The surface this antibody Fv covers on Rho GTPase-activating protein gacX, from Dictyostelium discoideum, is a patch of loops and adjoining helices where charged side chains flank a small hydrophobic stretch.

Target sequence: STVEEVNIPLFLHNGFKYIIQHGLGIEGIFRIAGTKDKVKQLQMQLDKGENIDYDASKVDPVDLADLMKIYFRELPDCLLQSDQYDHFISLLTLDRLGQIQKLRELVSSLRPENREMLKQLIWFLGRIAVNSTTNKMSEENLGLVWGPNLLWKGGKAVSTTDMMELMAGAGKIKLIVTLLIEEQEHVF

Starting design: VH: QVQLVQSGAEVKKPGASVKVSCKASGYTFTDYAMHWVRQAPGQGLEWMGYIDPSDSYTKYNEKFKGKATMTSDTSASTAYMELSSLRSDDTAVYYCARVYDSWEGYFDYWGQGTTVTVSS VL: DIVMTQSPSTLSASVGDRVTITCKASQRIESYVAWYQQKPGKAPKLLISDASSLESGVPSRFSGSGSGTEFTLTISSLQPDDFATYFCQQYNSYPWTFGQGTKLEIK

Predicted starting complex, target first:
């Protein structure tokens, strides 16, 4: 049997709930940009250690979506772990069944805290994709916008503002995140 | 070298339509949204909206909903903007422009502009 | 919509002059402002982003400053190539909006 470990930042846990309640029908959620000064205000609250009551503050789900992406982009190392970059990219040379098996192996080898956060994020992104006829955010669209926030190559650091322009493998990372969302029941 | 090359000037009568093209080169077309900006004679610039070529998602400035239709052809690395039911106040130069990256809303590359003249 | 108001609308100056163009936003927009140069018959050219970050290849005589609601573009010593129209643009929130422009003319 498996002992469950469920510790992700509270703002993410509550943020996922909030977007599920208020944002699943928003066309372009995670794609369209939020209002930058409001996102910055939320980020400053988070940096001060303040708990954000999203309902009381009537936070725009689009602004919260941007805050989430910024959080992952600003991690000391990417969630999928930059030392695993080549392993993730190489799975794309396999057929679909091999890709799923390799992805399961790579995910199981992540640090436990990263694996748990990834599992909950991917579950949450799956909830958005189920509503893609309304919100226009399919698994592939989510893979496109989330890829640069979850995996990058180590060594020479890529700034957050230049991430998509400097990452030679952006299209490949999109496919990996897409596969995570599509096959999560077989990967986690 | 990033380059955006637009179709040539058009002269149209009121009520007609026009379709402006913007062919991109020097970068991966599907990695960046393509924006459209208009400039009426002697006036400033107005952001009209964008298309994401990766999946044809569009976002319009409310002012131009129903007037402009943005499409793309990824095999030709070309974005299009169609203006319908033209009126004399649609006379302007129309630019395609690329955003710097997905987080920013400023434009590092511009097409040369397409003049659309609507006269009766 | 956020209104961006430029002043002056027209500015006459001589080569070597220092000039300043001001852009005021109708609400606070932090530093999410870009500046463009446009010559007759040409597309705008990006000069500055994030209120003060100089774009690669732009001469150092150009500088930007400001935050909140007031922003300036300064050209420290005008060159013949600098006579053009200048626009500010906010990208804090949709719809993105431009100032009406400042035409910089040779005296």
């Amino acid at each position: 049997s498996t002992v469950e470990e469920v510790n992700i930042p509270l703002f993410l846990h509550n943020g996922f709930k909030y977007i599920i309640q208020h944002g699943l029908g928003i066309e372009g959620i995670f794609r369209i940009a939020g209002t930058k000064d409001k996102v910055k205000q939320l980020q400053m609250q988070l940096d001060k250690g303040e708990n954000i009551d999203y309902d009381a503050s009537k936070v725009d789900p689009v602004d919260l979506a941007d805050l989430m992406k910024i959080y992952f982009r600003e991690l000391p190392d990417c969630l999928l772990q930059s030392d695993q970059y080549d392993h993730f990219i190489s799975l794309l040379t396999l057929d679909r069944l091999g890709q799923i098996q390799k992805l399961r192996e790579l995910v199981s080898s992540l640090r436990p805290e990263n694996r748990e956060m990834l599992k909950q994020l991917i579950w949450f992104l799956g909830r958005i994709a189920v509503n893609s006829t309304t919100n226009k955010m399919s698994e592939e669209n989510l893979g496109l916008v989330w890829g640069p926030n979850l995996l990058w190559k180590g060594g020479k650091a890529v700034s957050t503002t230049d991430m998509m322009e400097l990452m030679a493998g952006a299209g490949k990372i999109k496919l990996i995140v897409t596969l995570l969302i599509e096959e999560q029941e077989h990967v986690f | 070298q990033v380059q955006l090359v637009q179709s040539g000037a058009e002269v149209k009568k009121p009520g007609a339509s026009v379709k402006v093209s913007c062919k991109a080169s020097g970068y991966t077309f599907t990695d960046y949204a393509m924006h459209w900006v208009r400039q009426a004679p002697g006036q400033g610039l107005e952001w009209m909206g964008y298309i994401d070529p990766s999946d044809s998602y569009t976002k319009y400035n409310e002012k131009f909903k129903g007037k402009a239709t943005m499409t793309s052809d990824t095999s030709a690395s070309t974005a299009y903007m169609e203006l319908s039911s033209l009126r004399s106040d649609d006379t302007a130069v129309y630019y395609c422009a690329r955003v710097y990256d997905s987080w920013e809303g400023y434009f590092d590359y511009w097409g040369q502009g397409t003049t659309v003249t609507v006269s009766s | 919509d956020i209104v961006m108001t430029q002043s002056p609308s027209t500015l006459s100056a001589s080569v070597g002059d220092r000039v300043t163009i001001t852009c005021k936003a109708s609400q606070r927009i932090e530093s999410y402002v870009a500046w463009y140069q446009q010559k007759p018959g040409k597309a705008p050219k990006l000069l500055i982003s994030d209120a003060s970050s100089l774009e690669s290849g732009v001469p150092s005589r150009f500088s930007g400053s400001g935050s909140g609601t007031e922003f300036t573009l300064t050209i420290s010593s005008l060159q013949p190539d600098d006579f053009a129209t200048y626009f500010c643009q906010q990208y804090n929130s949709y719809p993105w909006t431009f100032g009406q422009g400042t035409k910089l003319e040779i005296k």

All structures and binding outcomes here are computed, not measured. Numbering runs sequentially along each chain.

At the start, heavy-chain Asp52 and Asp55 form salt bridges with target Arg31, and heavy-chain Tyr57 lies against it. Heavy-chain Trp103 and light-chain Asn92 hydrogen-bond with target Lys36, and Asn92 also bonds with target Asp37. Each step mutates the best design so far, the incumbent.

What happens with glutamate in place of heavy-chain Asp52, histidine in place of heavy-chain Trp103 and tryptophan in place of light-chain Asn92?

Prediction: Computed binding goes down sharply, and the starting design stays. The variant cannot be placed reliably, so its contacts are unknown. Each mutation disturbs a partner of target Arg31, Lys36 or Asp37, and any could be responsible.

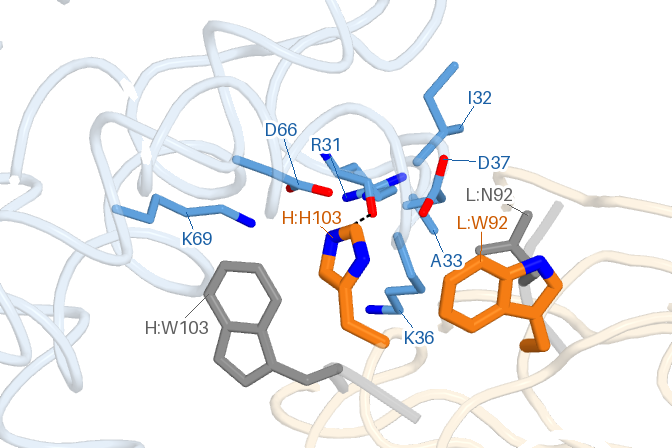
Histidine at heavy-chain 103 and tryptophan at light-chain 92, with old side chains gray, new ones orange and target residues, including Lys36 and Asp37, blue. Here and below, any dashes link polar atoms that lie close in one sampled model; the text goes by what most predictions agree on, which may be fewer bonds.

How about tryptophan in place of heavy-chain Asp55, glutamine in place of heavy-chain Trp103, phenylalanine in place of light-chain Glu30 and tyrosine in place of light-chain Asn92?

Prediction: This scores far below the incumbent and is dropped. Again no trustworthy pose emerges. Bulky rings may be poor substitutes for the polar groups that held target Arg31 and Asp37, though losing Trp103 could also matter.

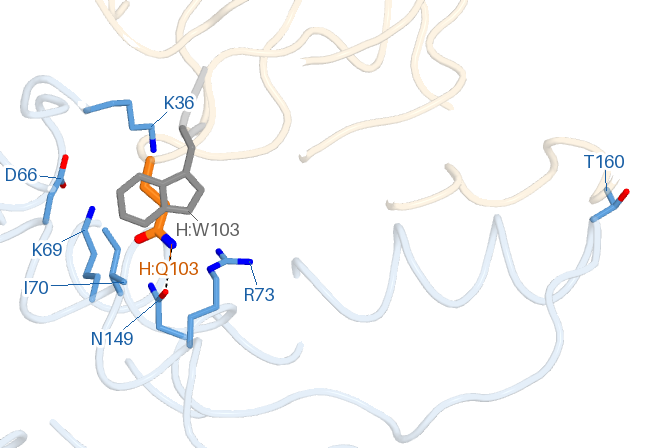
Glutamine at heavy-chain 103, with target residues including Lys36, Asp66 and Ile70.

What if the light chain takes serine in place of both Arg28 and Glu30, and glutamate in place of Ser93?

Prediction: Computed binding is about the same, so the incumbent stays. Light-chain position 30 trades contact with target Asp37 for a hydrogen bond to target Lys40. Position 28 still grazes Asp37, and position 93 still rests on target Thr35, suggesting a tolerant edge.

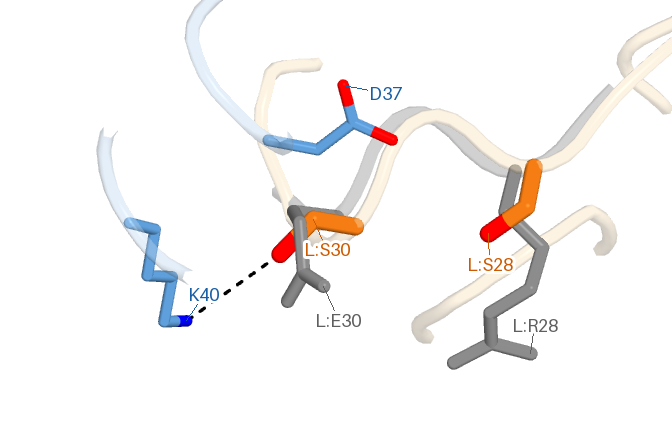
Serines at light-chain 28 and 30, with target Asp37 and Lys40.

Suppose those two serines come instead with arginine in place of heavy-chain Lys59?

Prediction: The design scores level with the incumbent and is not kept. Lysine lay against target Ile32, whereas arginine only brushes it and neighboring Ala33. Both serines skim the target, and heavy-chain Asp55 loses its hydrogen bond to target Asn141 while meeting target Leu144.

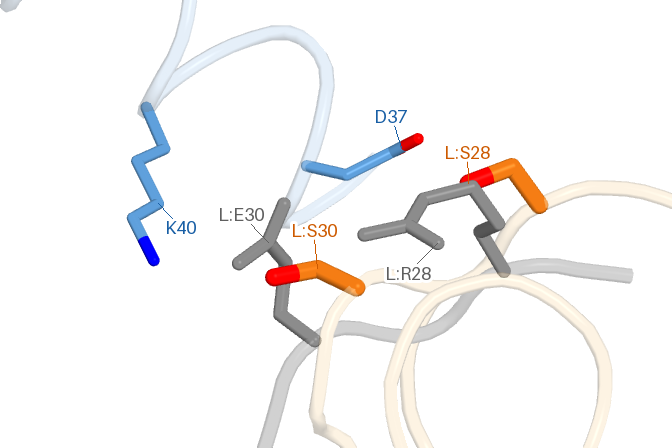
The light-chain serine mutations at 28 and 30, beside target Asp37 and Lys40.

What if the same serines accompany three heavy-chain mutations: glycine in place of Val99, aspartate in place of Glu104 and alanine in place of Gly105?

Prediction: The modelled interaction gets slightly stronger, and all five mutations carry forward. The mutated positions touch the target much as before, or not at all. Heavy-chain Asp55 gains target Leu144, but it did so in the previous step without benefit, so contacts leave the gain unexplained.

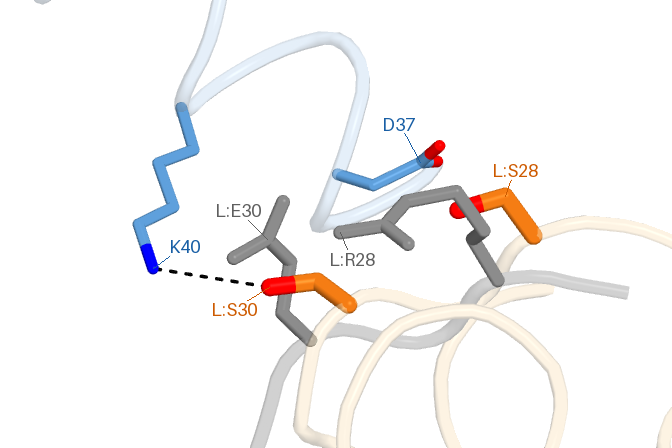
Serine in place of light-chain Arg28 and Glu30, with target Asp37 and Lys40.

How does the heavy chain fare with lysine in place of Asp31, tyrosine in place of Ala33, tryptophan in place of Tyr50 and tyrosine in place of Lys59?

Prediction: Computed binding goes up greatly, making this the incumbent. Heavy-chain Tyr59 keeps lysine's contact with target Ile32 and adds target Glu27. The new Tyr33 just reaches target Arg31, while heavy-chain positions 31 and 50 keep their faint contacts.

Unmutated heavy-chain Tyr57 leaves target Gly28 and settles against target Lys136 and Met137, hydrogen-bonding to the Lys136 backbone. Heavy-chain Asp55 loses target Asn141 and Leu144. The added rings may cover the hydrophobic stretch better and reposition Tyr57, but no single mutation can take the credit.

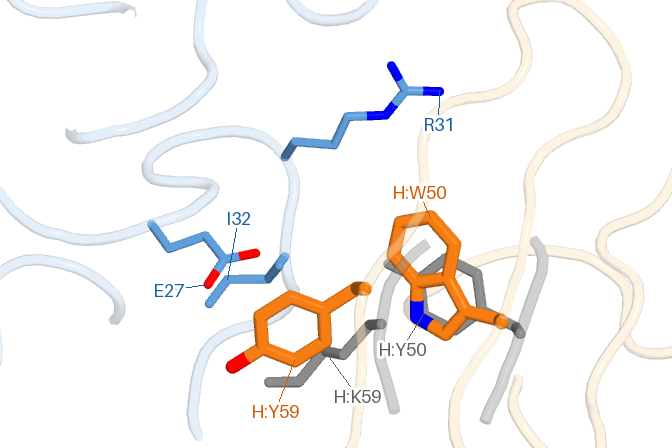
Tyrosine at heavy-chain 59 and tryptophan at heavy-chain 50, with target Glu27, Arg31 and Ile32.

What follows from glycine in place of heavy-chain Lys31 and threonine in place of heavy-chain Tyr100?

Prediction: Predicted binding is weaker, and the incumbent holds. Position 31 still grazes target Met167, and position 100 still lacks a steady partner. Despite new contacts elsewhere, heavy-chain Tyr57 lets go of target Lys136 and Met137, an indirect change that may explain the decline.

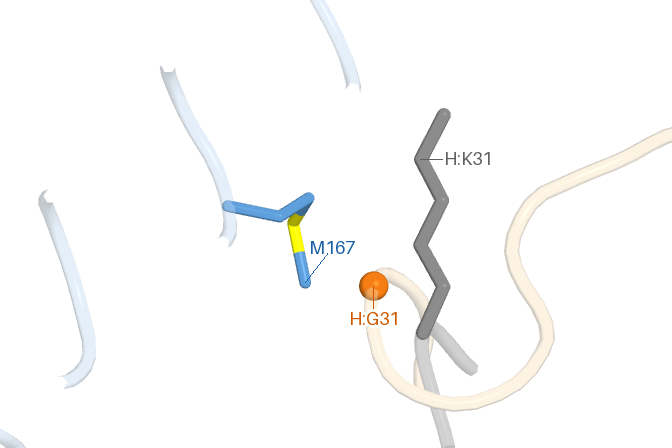
Glycine at heavy-chain 31, with target Met167.

And what of serine in place of Lys31, glutamate in place of Asp101 and aspartate in place of Ser102, all on the heavy chain?

Prediction: This scores slightly below the incumbent and is set aside. Ser102 bonded to the backbone of target Arg31, whereas Asp102 bonds with target Ala33 and Lys36. Heavy-chain Ser31 sits more firmly on target Met167, but heavy-chain Trp103 loses its hold on Lys36, perhaps outweighing those gains.

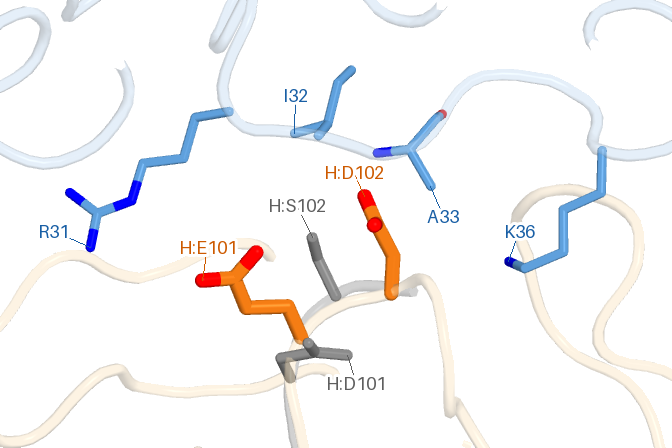
Aspartate at heavy-chain 102 and glutamate at heavy-chain 101, with target Arg31, Ile32, Ala33 and Lys36.

What if aspartate in place of heavy-chain Ser102 comes with histidine in place of heavy-chain Tyr100 and leucine in place of light-chain Val33?

Prediction: The modelled interaction gets weaker, so nothing is kept. Asp102 now lies against target Met163, giving up serine's bond to target Arg31, and the other mutated residues make no lasting contact. Heavy-chain Trp103 and Tyr57 lose their hydrogen bonds to target Lys36 and Lys136 respectively, a plausible cost.

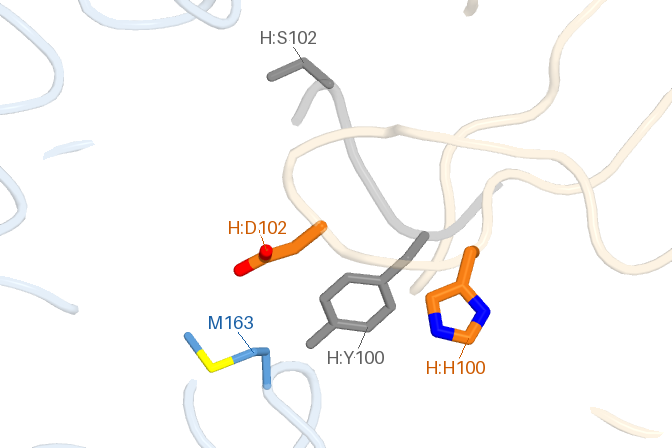
Aspartate at heavy-chain 102 and histidine at heavy-chain 100, with target Met163 and the old binder laid onto the new pose.

How does that same heavy-chain aspartate do alongside tyrosine in place of heavy-chain Trp103 and asparagine in place of light-chain Ser28?

Prediction: Predicted binding is stronger, and all three mutations join the incumbent. Asp102 nestles against target Ile32 and Ala33, bonds to the Ala33 backbone and makes a backbone hydrogen bond with target Lys36. Tyr103 gives up tryptophan's contact with target Asp66 but keeps hold of Lys36, and Asn28 merely brushes target Asp37 and Gln41.

Both earlier Asp102 variants lost the link between position 103 and Lys36. The smaller ring may let the two neighbors engage together, although no variant isolates that effect.

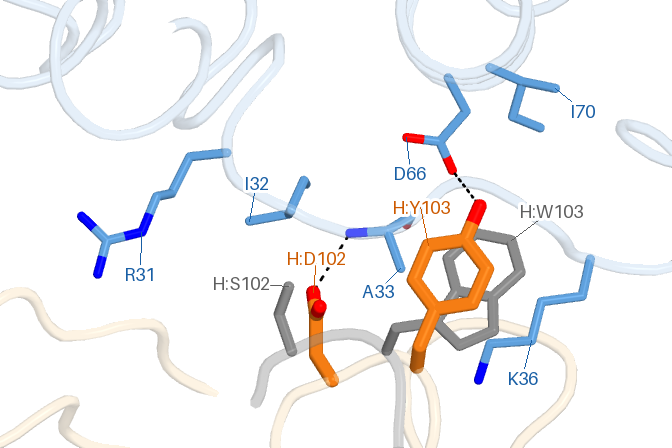
Tyrosine at heavy-chain 103 and aspartate at heavy-chain 102, with target residues including Ile32, Ala33, Lys36 and Asp66.

What does threonine in place of heavy-chain Tyr57 do on its own?

Prediction: Computed binding goes down steeply, and tyrosine stays. It touched target Arg31, Lys136, Met137 and Asn141 and bonded to the Lys136 backbone. With threonine, no dependable pose is found, probably because so short a side chain cannot span the two target segments.

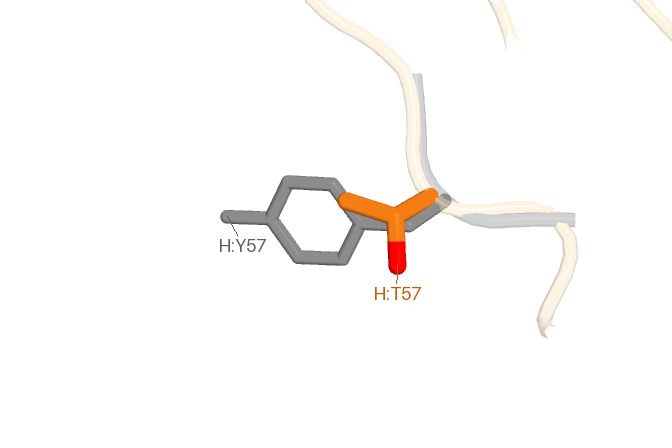
Threonine at heavy-chain 57, with the old binder laid onto the new pose and no target residue close enough to draw.

Does tryptophan in place of heavy-chain Tyr106 change anything?

Prediction: The modelled interaction is essentially unchanged, as is the incumbent. Neither ring makes steady contact with the target, so the extra surface presumably goes unused.

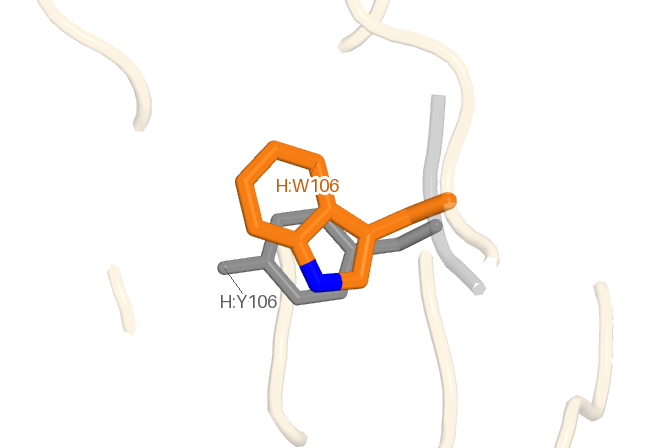
Tryptophan at heavy-chain 106, with no target residue close enough to draw.

What about aspartate in place of light-chain Ser30?

Prediction: It scores about even with the incumbent, which keeps serine. A hydrogen bond to target Lys40 becomes a salt bridge, and the aspartate also meets target Asp37. That nearby negative charge may offset the attraction.

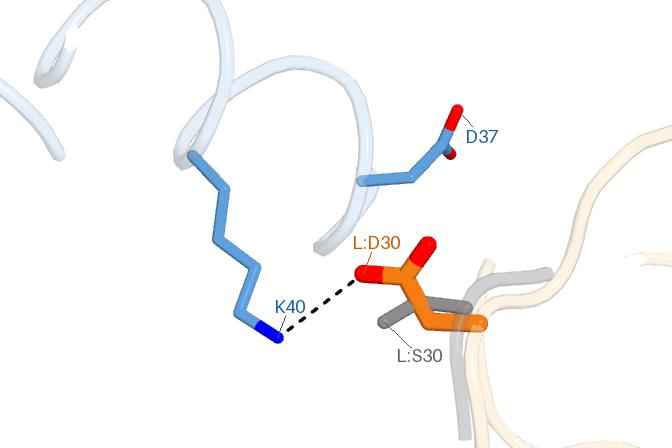
Aspartate at light-chain 30, with target Asp37 and Lys40.

What comes of aspartate in place of heavy-chain Thr58 and lysine in place of light-chain Ser53?

Prediction: Computed binding holds steady, and neither mutation is kept. Thr58 only skimmed target Glu27 and Lys136, while Asp58 makes a salt bridge and a backbone hydrogen bond with Lys136. Light-chain position 53 stays out of steady contact. The new charge pair may only repay the cost of shedding water.

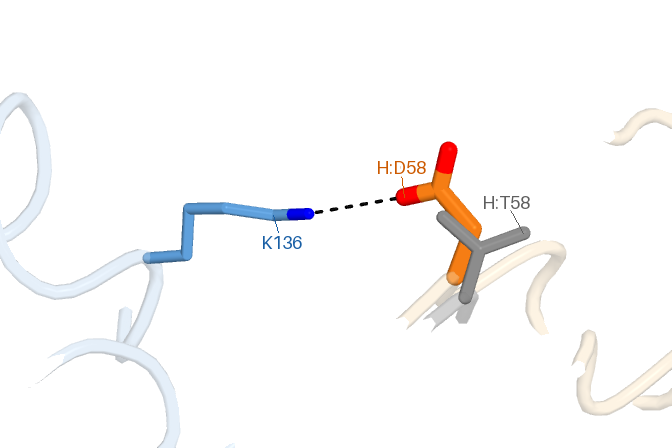
Aspartate at heavy-chain 58, with target Lys136.

The best design is therefore the incumbent from the tenth step, with predicted binding far stronger than at the start. It carries heavy-chain Lys31, Tyr33, Trp50, Tyr59, Gly99, Asp102, Tyr103, Asp104 and Ala105, plus light-chain Asn28 and Ser30.

Final design: VH: QVQLVQSGAEVKKPGASVKVSCKASGYTFTKYYMHWVRQAPGQGLEWMGWIDPSDSYTYYNEKFKGKATMTSDTSASTAYMELSSLRSDDTAVYYCARGYDDYDAYFDYWGQGTTVTVSS VL: DIVMTQSPSTLSASVGDRVTITCKASQNISSYVAWYQQKPGKAPKLLISDASSLESGVPSRFSGSGSGTEFTLTISSLQPDDFATYFCQQYNSYPWTFGQGTKLEIK

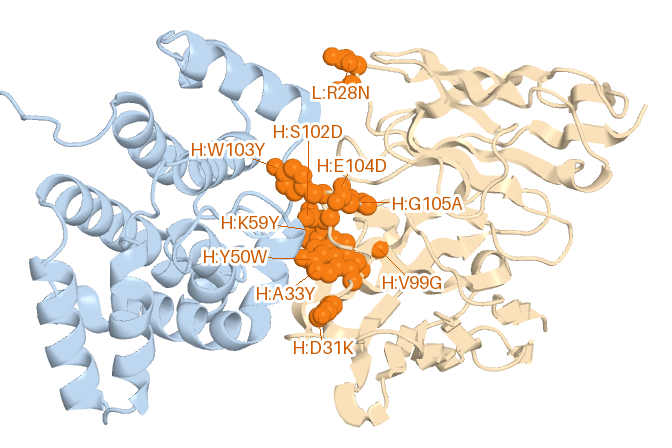
The whole final complex, with the target pale blue, the binder pale orange and side chains that differ from the start as orange spheres.

For this target, the predictions favor aromatic coverage framed by polar anchors. Tyrosine at heavy-chain 57, spanning target Arg31 and the Lys136 loop, has the clearest support. The favored design also has heavy-chain Tyr59 and light-chain Tyr94 over target Ile32, heavy-chain Asp52 and Asp55 paired with Arg31, and heavy-chain Lys65 paired with target Glu27. Around target Ala33, Lys36 and Asp37, the predictions favor hydrogen-bonding partners that fit together: heavy-chain Asp102 beside Tyr103, and a compact asparagine at light-chain 92.

They argue against shrinking heavy-chain Tyr57 to threonine and, less specifically, against putting bulky rings at the polar anchors, which was tried only in combination. Extra salt bridges to target Lys40 or Lys136 bring no clear computed gain, so the predictions favor preserving the central contacts over adding charge at the edges.